Student: What surface of the target does this nanobody cover?

Tutor: The target is a peptidylprolyl isomerase, and the site is a hydrophobic pocket with a rim of charged, polar and glycine-rich segments. All structures and binding outcomes here are computed, not measured, and may be mistaken.

Student: The target sequence is: MTVPELEGLQIEVTGEGSGPETKRGDTIKVHYKGTLTNGKKFDSSYDRNEPLGFTVGSGQVIKGWDEGLLGMKVGEKRKLTIQPHLAYGNRAVGGVIPANSTLIFETELVKIN

The starting nanobody, numbered sequentially rather than by an antibody scheme, is: EVQLVESGGGLVQPGGSLTLSCAASGFIMGFNYNAWYRQAPGKKRELVAGIDLYGNTRYADSVKGRFTISRDNAKNSVYLQMNSLRAEDTAVYYCAAGNLLFLEDSGSAYWGQGTLVTVSS

The predicted pose of the binder on its target:
Amino acid sequence: MTVPELEGLQIEVTGEGSGPETKRGDTIKVHYKGTLTNGKKFDSSYDRNEPLGFTVGSGQVIKGWDEGLLGMKVGEKRKLTIQPHLAYGNRAVGGVIPANSTLIFETELVKIN
Amino acid sequence: EVQLVESGGGLVQPGGSLTLSCAASGFIMGFNYNAWYRQAPGKKRELVAGIDLYGNTRYADSVKGRFTISRDNAKNSVYLQMNSLRAEDTAVYYCAAGNLLFLEDSGSAYWGQGTLVTVSS
């Protein structure tokens, strides 16, 4: 949907938003649910009732998020399928994400700035 | 809700040792960066030790060789072993945890309430 040349990142818009789009350097708040390809949930901001805040496009988060959440409008929902080289690569994380895992994130943009 | 609870602080003589513990609740997994910070009276909060999602550690120069950070994911806990304590180590020590999505320690963090370490003869 956005940048077809970023190999390893699949973006599917699953809900419409409105208003301005996210740009690199914006401070945004995002709700998400993360699962492995086998459906196992490894994290969710909904379980905490608090969207994650960060500066998009700045290298604070995994690359698949930094690229996959650009051009997004408040209220928009995206499903991100992120191959390992845009996530954690060949390293296991926290005993919950195996090495070389493809990650699936269902995301919702809550707020820009 | 995420909660971080520090324990193990107290009064100790110079040259002594303490082990600080930080237990997390509200996450099963999800720490991608864990750290200990400290704040002495009248000073800025400073990083003491960090451990990233890959297990790489880093230390403030003032504590290298004396302090060791470790993490036990099965117990959802982070530890700071403090040896050869000095008067200048007196501070409130805070546990911090970042979201697993964050690749650096500069992202959003959860903080504990702190545990006081006093090094005095």

The first trial is F27E in the binder's CDR1. The start has no reliable pose, so F27's contacts are unknown. What is the predicted effect on binding?

Tutor: None. The pose stays uncertain, and the start remains the current lead.

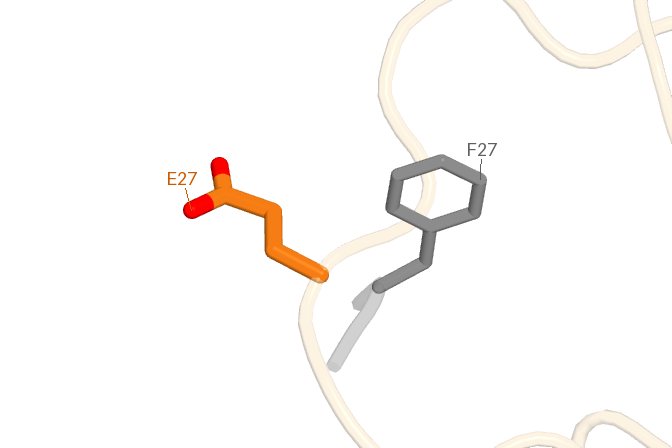
F27E is shown with the old binder overlaid on the new pose, old side chain gray and new orange, with no target residue near enough to appear in blue. Each close-up shows one of several predicted models, with close polar atoms joined by dashes; the discussion ignores those that don't recur across predictions.

Student: Is L101V in CDR3, where the contacts are also unknown, worth pursuing?

Tutor: No, it is predicted to bind worse. Valine is shorter, but without a dependable pose I cannot say what it loses.

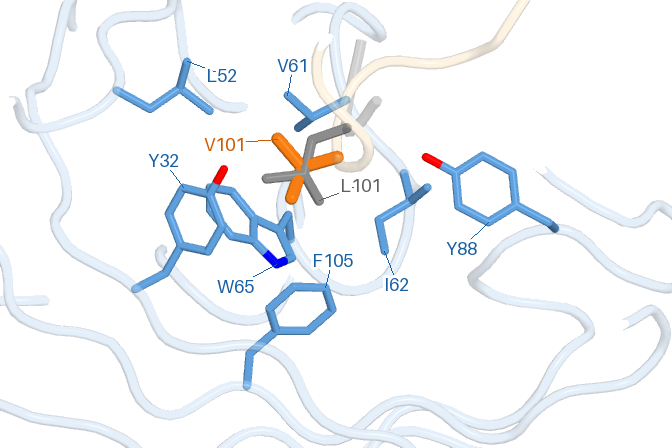
L101V is shown with target residues including Y32, I62 and W65.

Student: Should L101I be avoided?

Tutor: Yes, predicted binding drops. The pose is unresolved, though isoleucine's equal size suggests that shape matters.

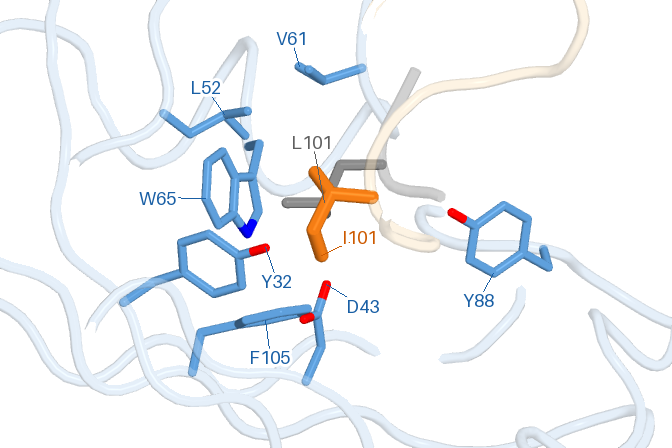
L101I is shown with target residues including Y32, L52 and W65.

Student: Does the larger L101W outperform the current lead?

Tutor: No, it is expected to underperform. There are no trustworthy contacts to explain why.

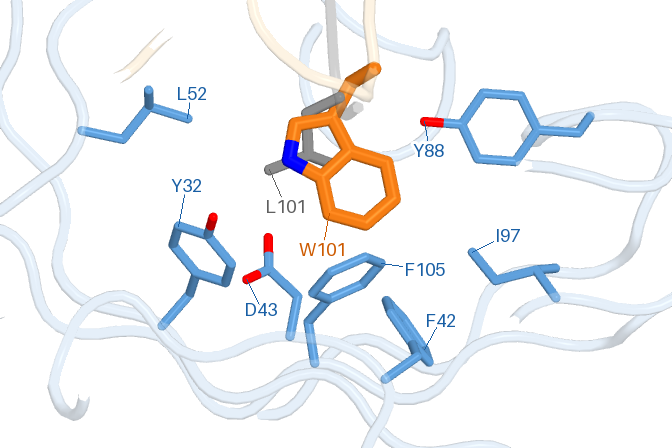
L101W is shown with target residues including F42, Y88 and F105.

Student: Would L101Y disrupt binding?

Tutor: Yes, in the prediction, again without a settled pose. Neither aromatic nor beta-branched replacements match leucine, so L101 stays.

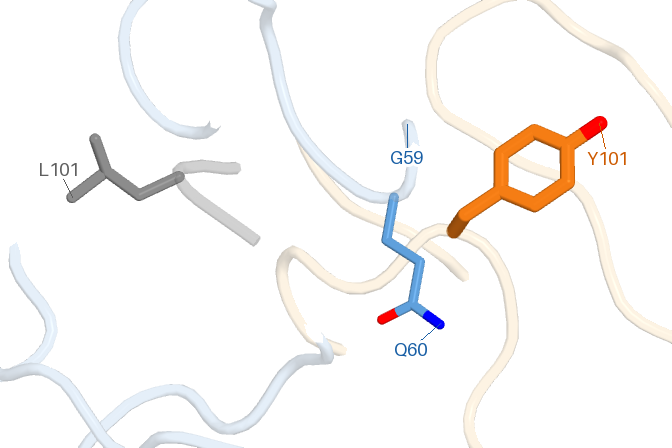
L101Y is shown near target G59 and Q60, with the old binder overlaid on the new pose.

Student: L53F changes a CDR2 leucine whose contacts are unknown. Is it positive, negative or null for affinity?

Tutor: Positive, by prediction. A credible pose appears, with F53 against target D47 and R48 on a helix at the rim. The ring probably offers their side chains a broader packing surface. This becomes the current lead.

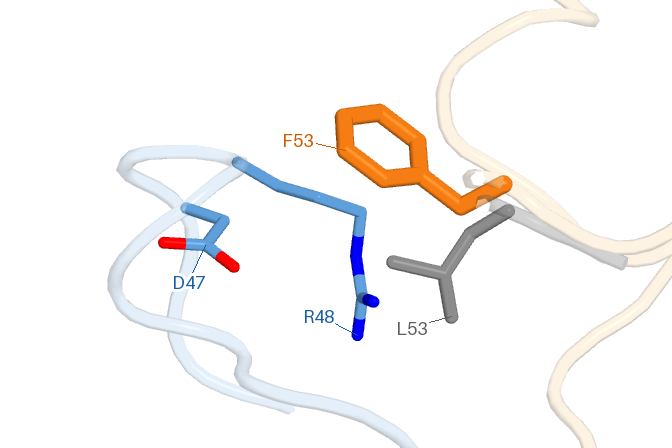
L53F is shown beside target D47 and R48, with the old binder overlaid on the new pose.

Student: M29 in CDR1 has no lasting contact with the target. What verdict describes M29K?

Tutor: Improvement, as modelled. K29 rests against target E50, where opposite charges plausibly help. The current lead takes on M29K.

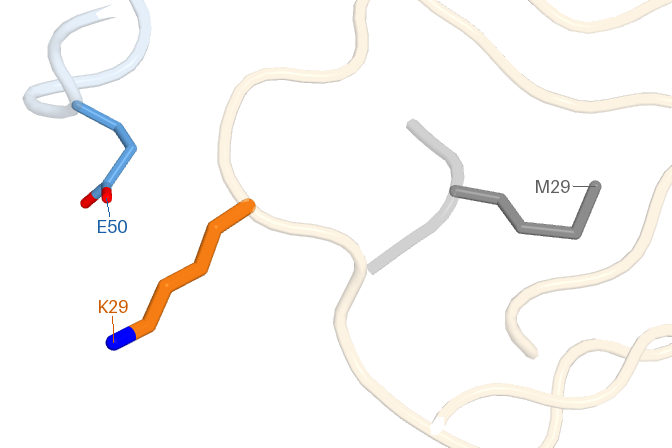
M29K is shown beside target E50, with the old binder overlaid on the new pose.

Student: F102 in CDR3 lies against target L52, Q60 and V61. Is F102Q worth pursuing?

Tutor: No, computed binding is worse. Glutamine only grazes that patch. Binder L103 loses target V61 and I62, and K29 loses target E50, although binder N32, R58 and L101 gain contacts with target D43, G95 and Y88, respectively. A polar amide seems a poor substitute for a ring on this largely nonpolar surface.

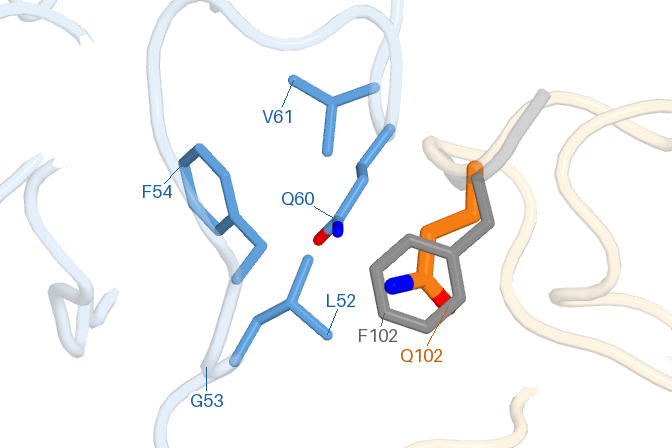
F102Q is shown with target L52, G53, F54, Q60 and V61.

Student: R58 in CDR2 hydrogen-bonds to the backbone of target A92. Should the charge reversal R58E be avoided?

Tutor: No, it boosts predicted binding. E58 packs against target G94 and hydrogen-bonds to its backbone. Glycine leaves the backbone accessible, which may suit a carboxylate accepting a bond from an amide NH. R58E is carried forward.

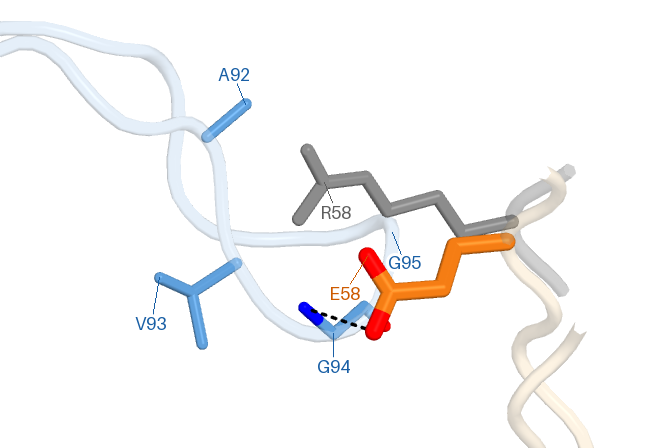
R58E is shown beside target A92, V93, G94 and G95.

Student: G30 in CDR1 only brushes target R48, E50, P51 and L52. Is it fair to say G30R beats the current lead?

Tutor: No, it is predicted to fall short. R30 reaches target E50, but binder K29 loses that contact, and E58 loses its bond to target G94. Binder N32, Y54 and F102 gain packing, apparently too little to compensate. The long arginine may compete with K29 for one partner.

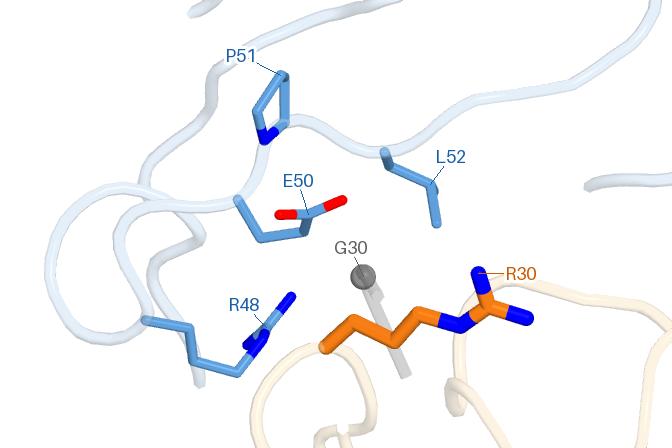
G30R is shown with target R48, E50, P51 and L52.

Student: Y54 in CDR2 packs against target D43 and D47, and hydrogen-bonds to D47 and the S44 backbone. Would Y54G disrupt binding?

Tutor: Yes, the predicted loss is large. G54 keeps no stable contact with the target. Removing both the ring's packing and the hydrogen bonds likely explains the size of the drop.

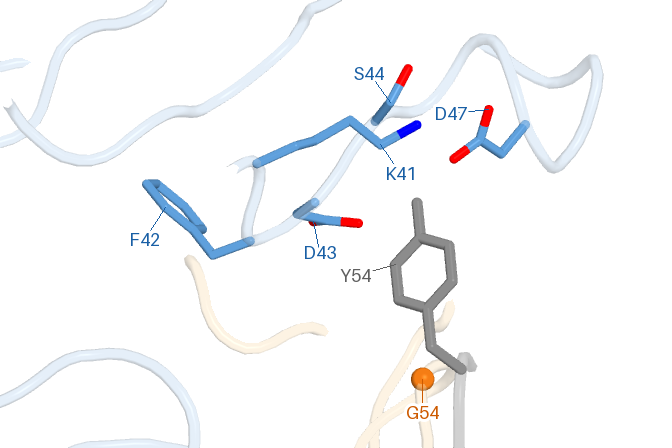
Y54G is shown with target residues including D43, S44 and D47.

Student: Back at binder F102, which covers target L52, Q60 and V61, how would you rate F102L for affinity?

Tutor: Negative, according to the prediction. Leucine keeps only L52. Binder L101 loses its backbone bond to target I62, L103 its packing on I62, and S108 its bond to target Q60. Taken with F102Q, this suggests that the broad ring helps seat the surrounding loop.

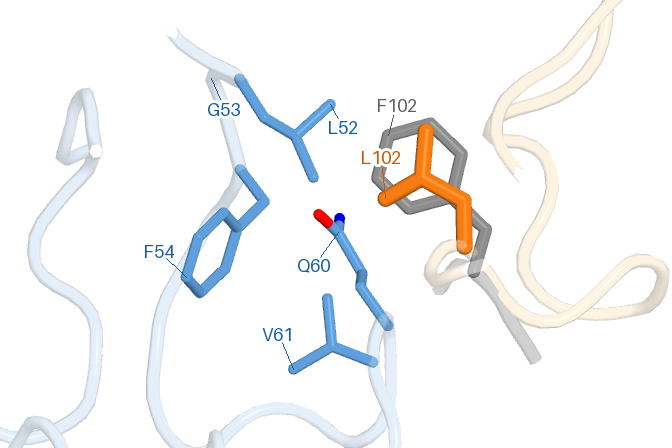
F102L is shown with target residues including L52, Q60 and V61.

Student: Binder L101 now sits among target Y32, L52, I62, W65 and F105, with a backbone-to-backbone bond to I62. What is your verdict on L101N?

Tutor: Decline, in computed binding. Asparagine keeps the backbone bond and W65, and adds a hydrogen bond to Y32, but gives up the other packing. Binder L100 also loses target G94. Given the earlier substitutions, the pocket seems to want both leucine's hydrophobicity and its shape.

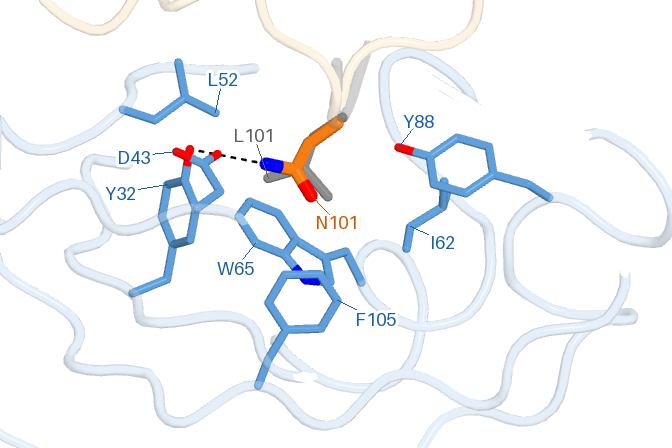
L101N is shown with target residues including Y32, I62, W65 and F105.

Student: Binder E58 touches target G94 and bonds to its backbone. Is E58K worth taking further?

Tutor: No, it is expected to bind worse. Lysine shifts to target A92, packing there and bonding to the backbone, as arginine did. The acidic side chain's link to G94 appears more useful than either basic residue's link to A92.

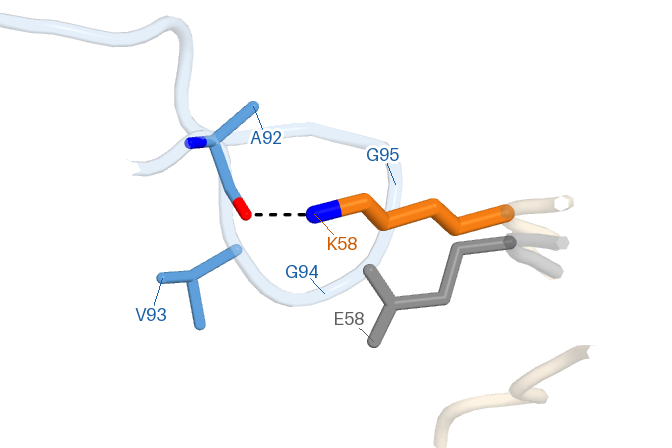
E58K is shown beside the target loop from A92 to G95.

Student: Binder F53 rests on target D47 and R48. Should F53M be avoided?

Tutor: Not necessarily; it is predicted to be about neutral. Methionine covers the same residues, although binder N32 loses its packing on R48. A flexible chain can apparently supply the surface that branched leucine does not, so a ring seems optional. The current lead keeps F53.

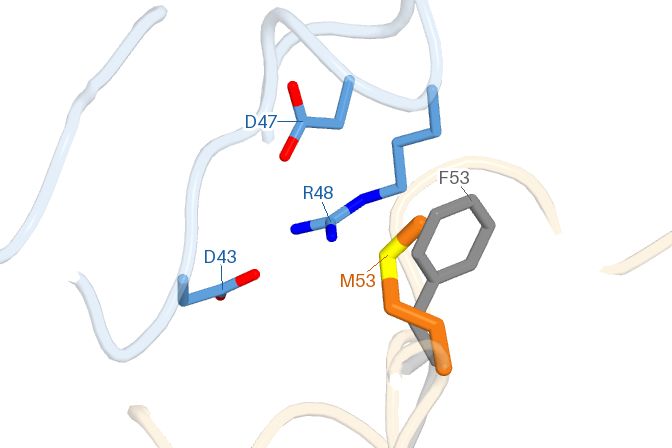
F53M is shown with target D43, D47 and R48.

Student: Binder G30 still just skims target R48, E50, P51 and L52. Does G30S outperform the current lead?

Tutor: It does, as modelled. S30 settles against target L52. Unlike arginine, serine is probably small enough to add contact without displacing its neighbors, and it may also stiffen the loop. G30S joins the current lead.

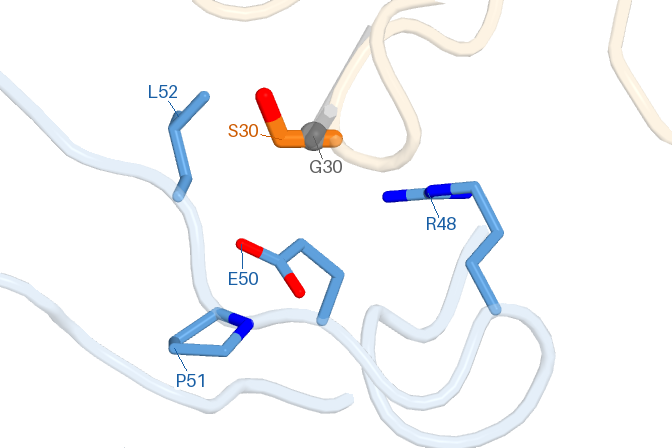
G30S is shown with target R48, E50, P51 and L52.

Student: Would E58T, replacing the glutamate bonded to target G94, disrupt binding?

Tutor: Yes, predicted binding weakens. Threonine bonds to the backbone of target G95 instead and lacks the G94 packing. Glutamate's reach, charge or both seem to matter more than simply having a bond to this loop.

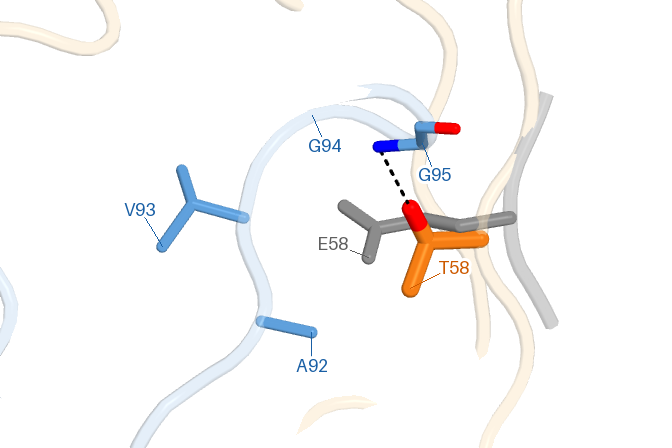
E58T is shown beside target A92, V93, G94 and G95.

Student: N32 in CDR1 hydrogen-bonds to target D43 and leans on R48. Is N32E positive, negative or null?

Tutor: Negative for expected affinity. E32 touches both residues, but the hydrogen bond is gone and its negative charge lies close to D43, so repulsion is a likely cause. Elsewhere, binder S30 moves from target L52 to R48, L100 loses target G94, and F102 gains target F54.

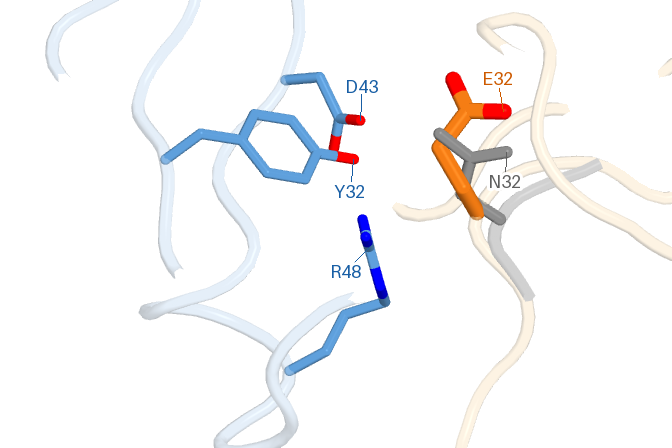
N32E is shown with target Y32, D43 and R48.

Student: N99 in CDR3 hydrogen-bonds to target Y32 and contacts L52. How would you sum up N99Y?

Tutor: A predicted decline. Tyrosine packs against target R48 and L52 but loses the Y32 bond. Binder S30 trades target L52 for bonds to R48 and E50, while K29 and L100 lose target E50 and G94, respectively. The ring probably crowds this spot and shifts CDR1.

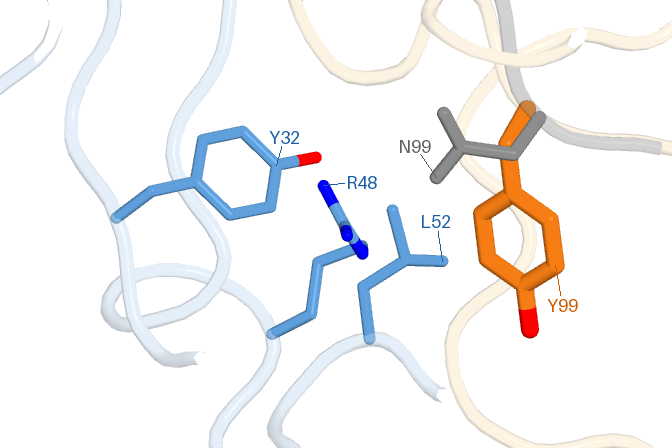
N99Y is shown with target Y32, R48 and L52.

Student: Which design comes out best overall?

Tutor: The one carrying M29K, G30S, L53F and R58E. It is predicted to bind far better than the start, with a confidently modelled interface.

Its sequence is: EVQLVESGGGLVQPGGSLTLSCAASGFIKSFNYNAWYRQAPGKKRELVAGIDFYGNTEYADSVKGRFTISRDNAKNSVYLQMNSLRAEDTAVYYCAAGNLLFLEDSGSAYWGQGTLVTVSS

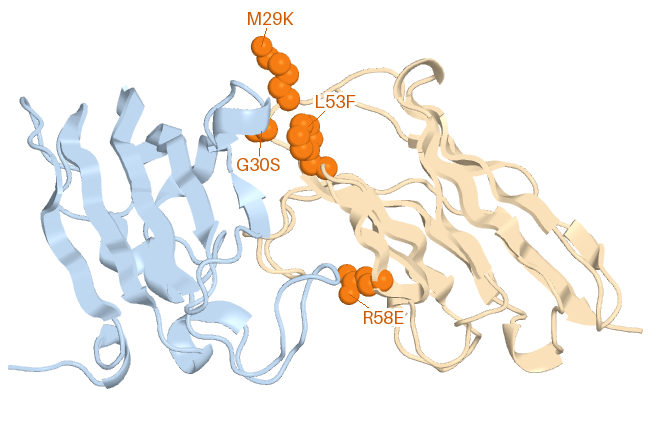
The final complex is shown with the target pale blue, the binder pale orange and the side chains that differ from the start as orange spheres.

Student: So what does this target want from a binder?

Tutor: The predictions favor a hydrophobic CDR3 center, with leucine at 101 filling the pocket and phenylalanine at 102 covering target L52 and V61. The backbones of binder L100, L101 and L103 bond to target Y88, I62 and Q60, respectively, while a compact N99 bonds to target Y32 and S108 to Q60.

At the rim, they favor tyrosine at binder position 54 against target D43, S44 and D47, and phenylalanine or methionine at 53 over D47 and R48. Glutamate at 58 suits the target's G94 loop. CDR1 does best with lysine at 29 facing target E50, a small serine at 30, and neutral asparagine at 32 bonding to target D43.

They argue against reshaping L101, removing the rings at 54 or 102, adding bulky residues at 30 or 99, putting a basic or short side chain at 58, and placing an acid beside target D43.